Biochemist: The target is endoribonuclease YbeY from an Omnitrophica bacterium: MPELNIRKRKTARPNPKATRKTRVAVENLQKKVSLKLPRVAAIARAVLEYEGAREATLTIAFVSSPKIRSLNRRYLRRDYVTDVLAFDLRDRHRPGEVNGDIAICVDMALRNAKAYQTSLDRELVLYVAHGILHLLGFDDHAPADIRAMREKEREILEYLGTKINVVASGKCSVFRKPLTTDI

The starting antibody Fv, numbered sequentially along each chain, is: VH: EVQLVESGGGLVQPGGSLRLSCAASGFTFGDHFIHWVRQAPGKGLEWVASIYPKSGRTSYADSVKGRFTISADTSKNTAYLQMNSLRAEDTAVYYCAREPEYTPGIPGYRHYFDYWGQGTLVTVSS VL: DIQMTQSPSSLSASVGDRVTITCRASQSTYDWLAWYQQKPGKAPKLLIYSADYLESGVPSRFSGSRSGTDFTLTISSLQPEDFATYYCQQAGFYEIIFTFGQGTKVEIK

Predicted structure:
Amino acid sequence: MPELNIRKRKTARPNPKATRKTRVAVENLQKKVSLKLPRVAAIARAVLEYEGAREATLTIAFVSSPKIRSLNRRYLRRDYVTDVLAFDLRDRHRPGEVNGDIAICVDMALRNAKAYQTSLDRELVLYVAHGILHLLGFDDHAPADIRAMREKEREILEYLGTKINVVASGKCSVFRKPLTTDI
Amino acid sequence: EVQLVESGGGLVQPGGSLRLSCAASGFTFGDHFIHWVRQAPGKGLEWVASIYPKSGRTSYADSVKGRFTISADTSKNTAYLQMNSLRAEDTAVYYCAREPEYTPGIPGYRHYFDYWGQGTLVTVSS
Amino acid sequence: DIQMTQSPSSLSASVGDRVTITCRASQSTYDWLAWYQQKPGKAPKLLIYSADYLESGVPSRFSGSRSGTDFTLTISSLQPEDFATYYCQQAGFYEIIFTFGQGTKVEIK
């Protein structure tokens, strides 16, 4: 996803030694919510480890509604806002390998946290887990696949426990829109 | 097997009250939005109210705000619609419907009604 | 809030015909759309969600598409069981609010 510029951001250079390699880059590309990016990266690594990924190159971008709609339209030919997109970038599918991009819509996380009365922290971490599961080959189209994805997500969130605080302390930078139809 | 069974419909005079029930089975009741959707005779569908039973979150159509109250009892897997100050234009078949369980990352729209009950008729007439 | 303009209000068609039904949202490019089929005396049945995703068990002759605020339901080859009334439905992005189109009755010619 070149327009996200995630691939240009340097992470710690991987050691060239023959060891298990996990690289996670995280970027906050929206202005409403400040995020603890190292905490997001740590959570993503924990999910990859829990699922047994042997080698991973993962990028995670937090974006706005217009941006995720644009990505959905351009790369998946879907013209609507969604909560999380995962793009598998592997040239060859090897078991236990992850190479991909995850885009997470903060506006959708805020909306869903309100609608389902969860927390923004929980929604964002859930989307990270969901995106990683997609890159590991879990499917969410058929009813049985959806149930399996949901069960795995619940397992992962239980595994992570209370270590899911990814929203930076202090006030959220959410714009209030005094629209008569929105609140 | 997912089932939604409405009950409590009947004849009521204008200004009166009626309580509808939607008994749910075959799914985890608390994890699904539950809706009431009505259809006046010979007319189209109109959304009335919604509840997320796990949290108690509710929403109402403008046409019923202040008169109708949606509620849920998760221990009985049942949603309710308390209808007060009934008017002739409230005459309709009232359907109970659910959404799929909230799941992040399912492409596209989440707020759609995948299962519906058979409906219960409410007639508001003098 | 959101108004859905569904067209046509009715149409007559023969078995085997291609049928197209349109819904237009009055505002908002963030809203999502579903299509329902309703037969007389029965509850509505979900056909399409998220504009173009086919619900499990729905025949592949049904399809949906979107162009901006215009949404289309297509039946590629009408079957006897497809004579029914069809409704579109949208939800608001920020509020839990739902709007149905007024319906399209598909009748046998």

Structural biologist: Every structure and binding outcome here is predicted, not measured.

Biochemist: Take H:Y102F + L:F93L, where H: and L: mark the antibody's heavy and light chains and unprefixed residues are the target's. H:Y102, in CDR-H3, hydrogen-bonds to N112, E123 and Y127, while L:F93, in CDR-L3, rests on M108. Is this mutant better, worse or the same?

Structural biologist: Predicted to be far worse, with no reliable binding mode. Phenylalanine lacks the hydroxyl that polar pocket probably needs, though L:F93L may contribute.

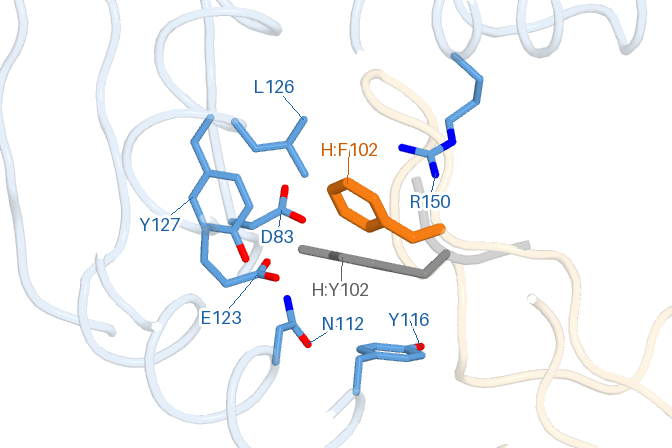
H:Y102F overlaid on the earlier pose near N112, E123 and Y127, with the old side chain gray, the new orange and target residues blue. These views use one predicted model apiece and draw its polar contacts as dashes; only those that persist from model to model count as bonds in the text.

Biochemist: H:E101Q + H:Y102W alters that tyrosine and its neighbour, which forms salt bridges with R150 and R154. Does binding get worse or better?

Structural biologist: Much worse, most likely; no convincing complex emerges. Glutamine gives up the charge, and tryptophan may be too bulky for the pocket.

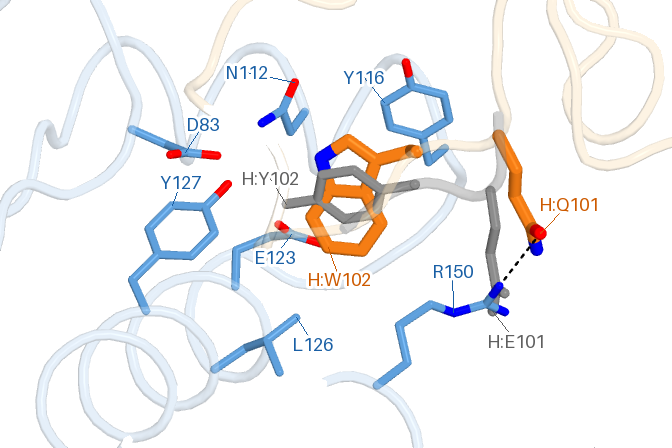
H:E101Q + H:Y102W with N112, Y116, E123 and R150.

Biochemist: H:Y52, in CDR-H2, lies against Y116, and L:E95, in CDR-L3, grazes K114. Is H:Y52W + L:E95W favourable?

Structural biologist: No, strongly unfavourable in the prediction, which finds no dependable placement. Either large ring could crowd this edge of the site.

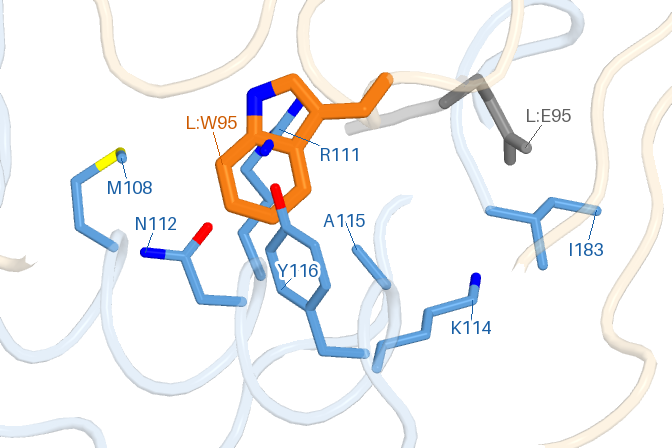
L:E95W overlaid on the earlier pose near K114 and A115.

Biochemist: H:R57, in CDR-H2, hydrogen-bonds to K114's backbone, close to its positive charge. L:Y53, in CDR-L2, hydrogen-bonds to R78 and Y80. Which way does affinity move with H:R57D + L:Y53F?

Structural biologist: Predicted affinity falls steeply, and the pose becomes uncertain. Removing a charge repulsion sounds helpful, but aspartate may be too short to replace arginine's contacts.

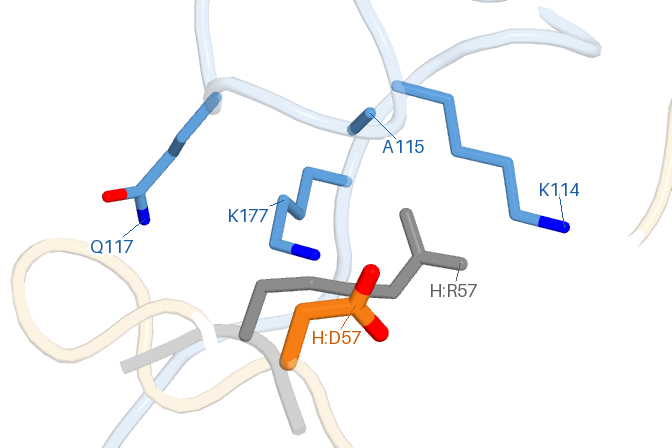
H:R57D beside K114 and Q117.

Biochemist: H:S55L + L:Y53L replaces that same tyrosine and a CDR-H2 serine touching Q117. Does the target get a stronger partner?

Structural biologist: No, a far weaker one is expected, without a trustworthy pose. Leucine may crowd Q117 or be a poor substitute for the ring near Y80.

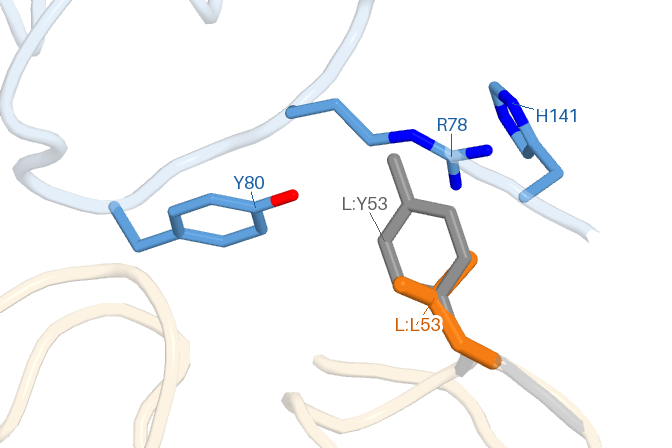
L:Y53L overlaid on the earlier pose near R78 and Y80.

Biochemist: H:I106, in CDR-H3, brushes T82 and D140, and L:W32, in CDR-L1, sits on M108. Does the binder attach better after H:I106Q + L:W32E?

Structural biologist: Yes, far better in the model, making this the best design so far. H:Q106 hydrogen-bonds to D140's backbone and, through its own backbone, to T82. L:E32 forms a salt bridge with R111, and L:D31 gains one with R69. Polar side chains seem to suit these polar surroundings, though I cannot divide the credit.

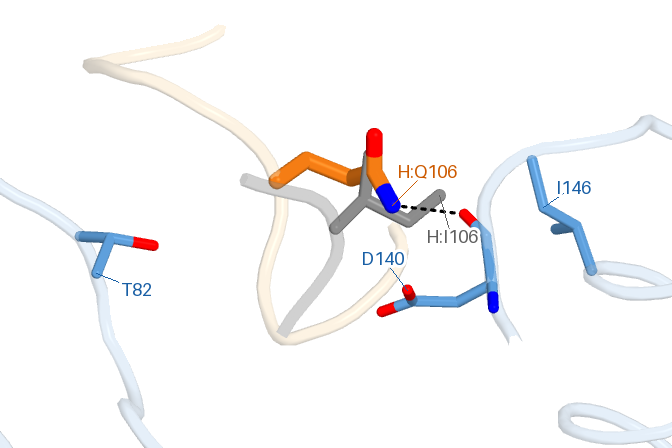
H:I106Q beside T82 and D140.

Biochemist: From there, H:R57K + L:E32F replaces the arginine bonded to K114's backbone and the glutamate paired with R111. Better, worse or the same?

Structural biologist: Worse, by prediction. H:K57 keeps contact with Q117 but loses the hydrogen bond, and L:F32 only skims V81. The missing salt bridge is a plausible cause.

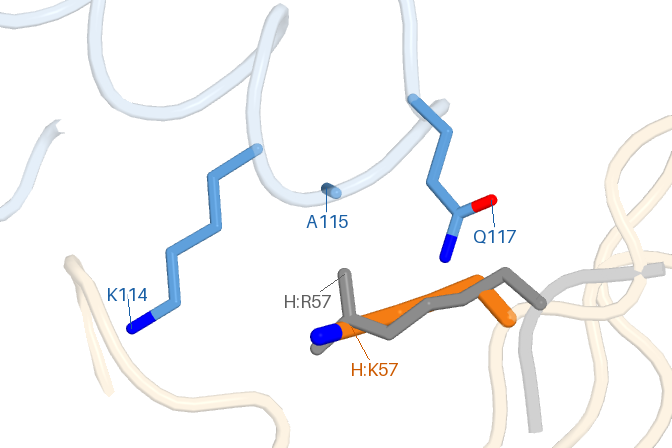
H:R57K beside K114 and Q117.

Biochemist: L:Y30, in CDR-L1, now leans on S65, and L:F93 covers D107, M108 and R111. Does binding improve or decline with L:Y30L + L:F93I?

Structural biologist: Most likely neither, so the best design so far stays. Packing thins at both positions, but L:I93 keeps the backbone hydrogen bond to R111, which may matter more than the ring.

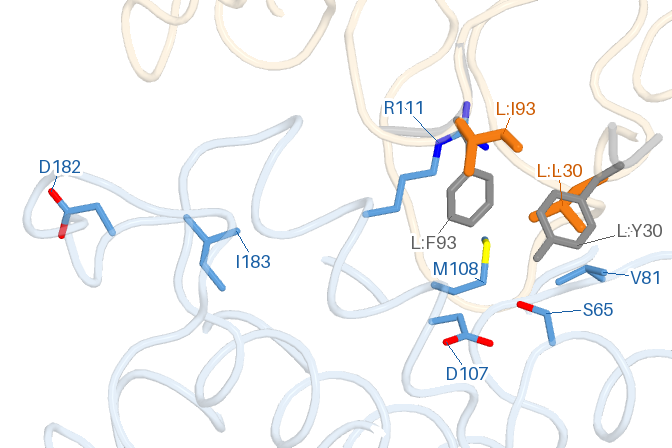
L:Y30L + L:F93I with S65, M108 and R111.

Biochemist: H:G105, in CDR-H3, and L:G92, in CDR-L3, make backbone hydrogen bonds to D83 and R111 respectively. Is H:G105N + L:G92Q favourable?

Structural biologist: No, it is predicted to be very unfavourable. H:N105 adds contacts with H130 and D140, but L:Q92 disengages, L:E32 and L:F93 lose their bonds to R111, and L:D31 loses R69. Perhaps a side chain at L:92 disrupts the fit around R111.

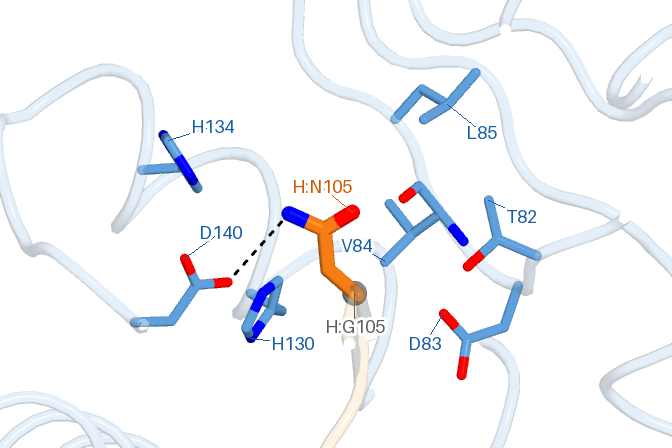
H:G105N beside D83, H130 and D140.

Biochemist: H:S55 now hydrogen-bonds to Q117. L:Y94, in CDR-L3, hydrogen-bonds to K32 and lies across L110 and R111. Where does affinity go with H:S55G + L:Y94L?

Structural biologist: Downward, in the prediction. H:G55 still bonds to Q117 through its backbone, whereas L:L94 retains only R111. The tyrosine's reach is probably missed.

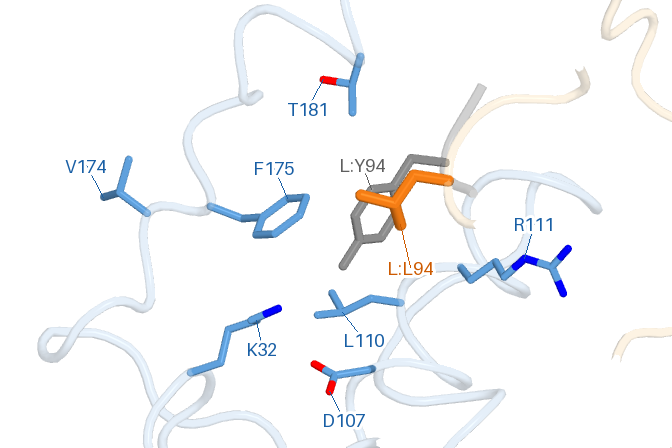
L:Y94L near K32, L110 and R111.

Biochemist: H:R57H + H:Y102K replaces the arginine at K114 and the tyrosine bonded to N112, E123 and Y127. Is that a stronger partner?

Structural biologist: No, a much weaker one, as modelled. H:H57 gains a hydrogen bond to Q117, but H:K102 merely touches Y116, forming no salt bridge with E123. A flexible cation apparently cannot reproduce the tyrosine's network.

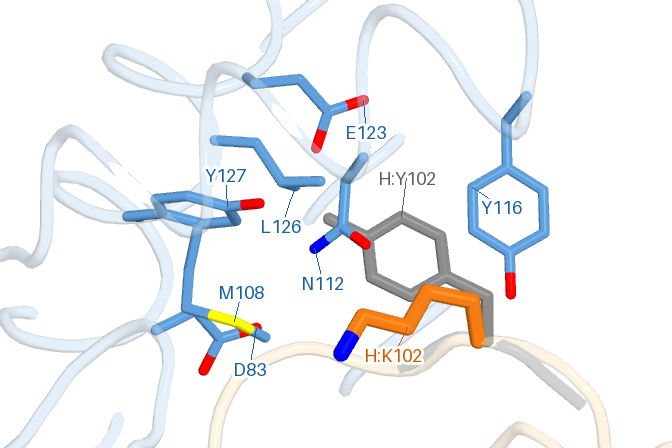
H:Y102K among N112, Y116, E123 and Y127.

Biochemist: H:Y102L + L:S28V changes that hydrogen-bonding tyrosine and a CDR-L1 serine with no lasting target contact. Does it attach better?

Structural biologist: No, it is expected to attach far less well, and no credible pose remains. Since the serine sits off the interface, losing the tyrosine's ring and hydroxyl is the likelier cause.

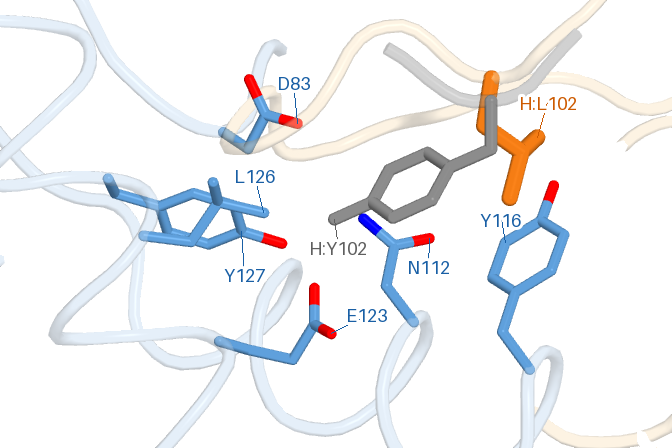
H:Y102L overlaid on the earlier pose near N112, E123 and Y127.

Biochemist: H:H111, in CDR-H3, lightly contacts R111, A115 and Y116, while L:F93 covers D107, M108 and R111. How does H:H111D + L:F93Y compare with the best design so far?

Structural biologist: It is predicted to be worse. H:D111 forms a salt bridge with R111, but L:E32 and L:G92 lose their bonds to that arginine, and L:E95 loses its pairing with K114. L:Y93 keeps just its backbone bond. The new acid may compete for R111 instead of adding support.

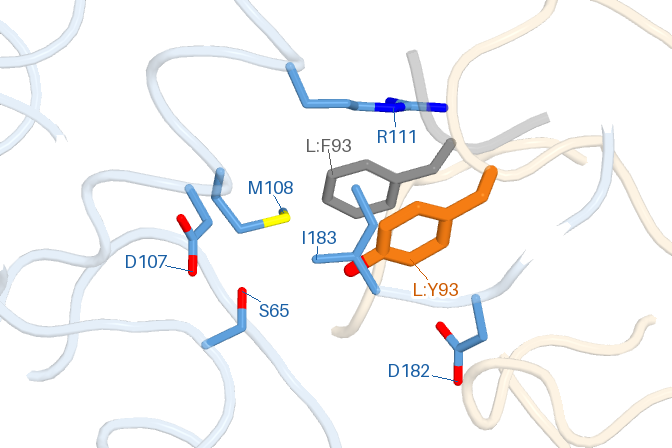
L:F93Y near D107, M108 and R111.

Biochemist: H:R57K + H:Y109G replaces the arginine at K114's backbone and a CDR-H3 tyrosine resting on V81, M108 and R111. Worse or better?

Structural biologist: Better, most likely, and it becomes the best design so far. H:K57 again contacts only Q117, and H:G109 hardly reaches R111. Elsewhere, H:P104 gains packing with R150 as H:E101 loses its salt bridge there, and L:Y30 hydrogen-bonds to S65. Glycine may let the loop settle, but the contacts do not clearly explain the gain.

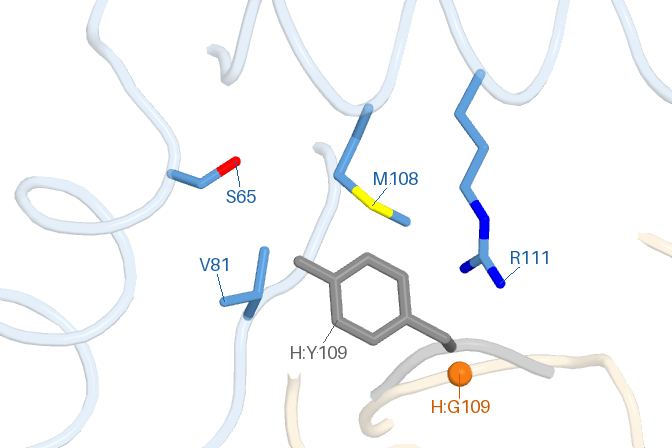
H:Y109G near V81, M108 and R111.

Biochemist: H:E99, in CDR-H3, just brushes Y116, and L:Y94 still lies across L110 and R111. Is H:E99I + L:Y94L favourable?

Structural biologist: No, the prediction is sharply unfavourable. Neither new residue holds a steady contact, and H:F33, H:P104 and H:Q106 lose interactions too. Both mutants carrying L:Y94L fare poorly, while H:E99 might help shape its loop.

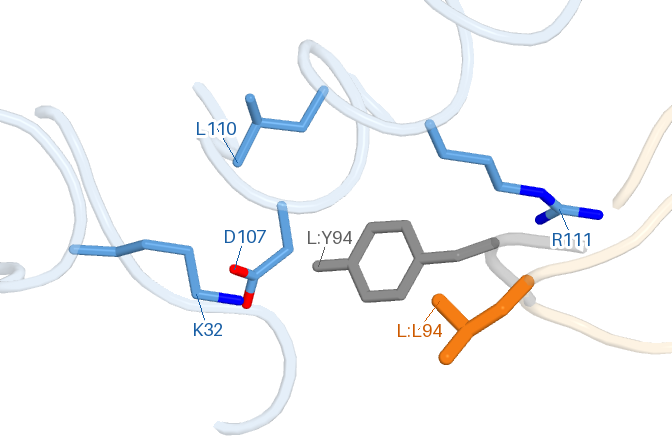
L:Y94L near L110 and R111.

Biochemist: H:T103, in CDR-H3, presses against I146 and R150, and L:Y53 now simply packs against Y80. Which way does affinity move with H:T103S + L:Y53F?

Structural biologist: Upward, as computed, so both changes are kept. H:S103 makes lighter contact, and L:F53 stays on Y80, where the hydroxyl seems dispensable. H:G108's backbone gains a hydrogen bond to R111, and L:D31 gains one to V81's backbone. Slightly smaller side chains may let neighbours seat better.

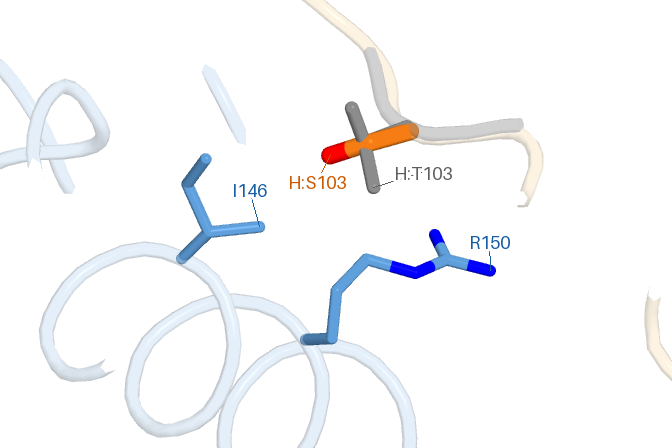
H:T103S beside I146 and R150.

Biochemist: Which design is best overall?

Structural biologist: That one, carrying H:R57K + H:T103S + H:I106Q + H:Y109G + L:W32E + L:Y53F. It is predicted to bind far better than the start, with a confidently modelled interface: VH: EVQLVESGGGLVQPGGSLRLSCAASGFTFGDHFIHWVRQAPGKGLEWVASIYPKSGKTSYADSVKGRFTISADTSKNTAYLQMNSLRAEDTAVYYCAREPEYSPGQPGGRHYFDYWGQGTLVTVSS VL: DIQMTQSPSSLSASVGDRVTITCRASQSTYDELAWYQQKPGKAPKLLIYSADFLESGVPSRFSGSRSGTDFTLTISSLQPEDFATYYCQQAGFYEIIFTFGQGTKVEIK

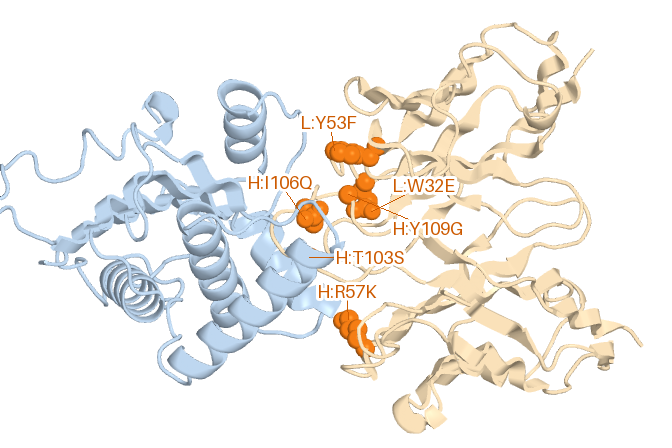
The final complex, with the target pale blue, the binder pale orange and changed side chains as orange spheres.

Biochemist: What does this target want from a binder?

Structural biologist: The predictions favour tyrosine at H:102, bonding to N112, E123 and Y127; every mutant replacing it fares far worse, although each carries another change. Nearby, H:P104 packs against L126, Y127 and H130, H:G105 and H:R110 engage D83, and a polar H:Q106 reaches T82 and D140. Small residues suit H:103 and H:109.

The other focus is R111, best served by an acid at L:32, backbone hydrogen bonds from L:G92, L:F93 and H:G108, and packing from L:Y94. Aromatic rings at H:33 and H:52 meet Y116, and one at L:53 meets Y80, while L:30 and L:93 tolerate aliphatic replacements.

With the caution that all changes come in pairs, the predictions argue against extra bulk at H:52, H:55, L:92 or L:95, leucine at L:94, and new contacts that cost the existing network around R111.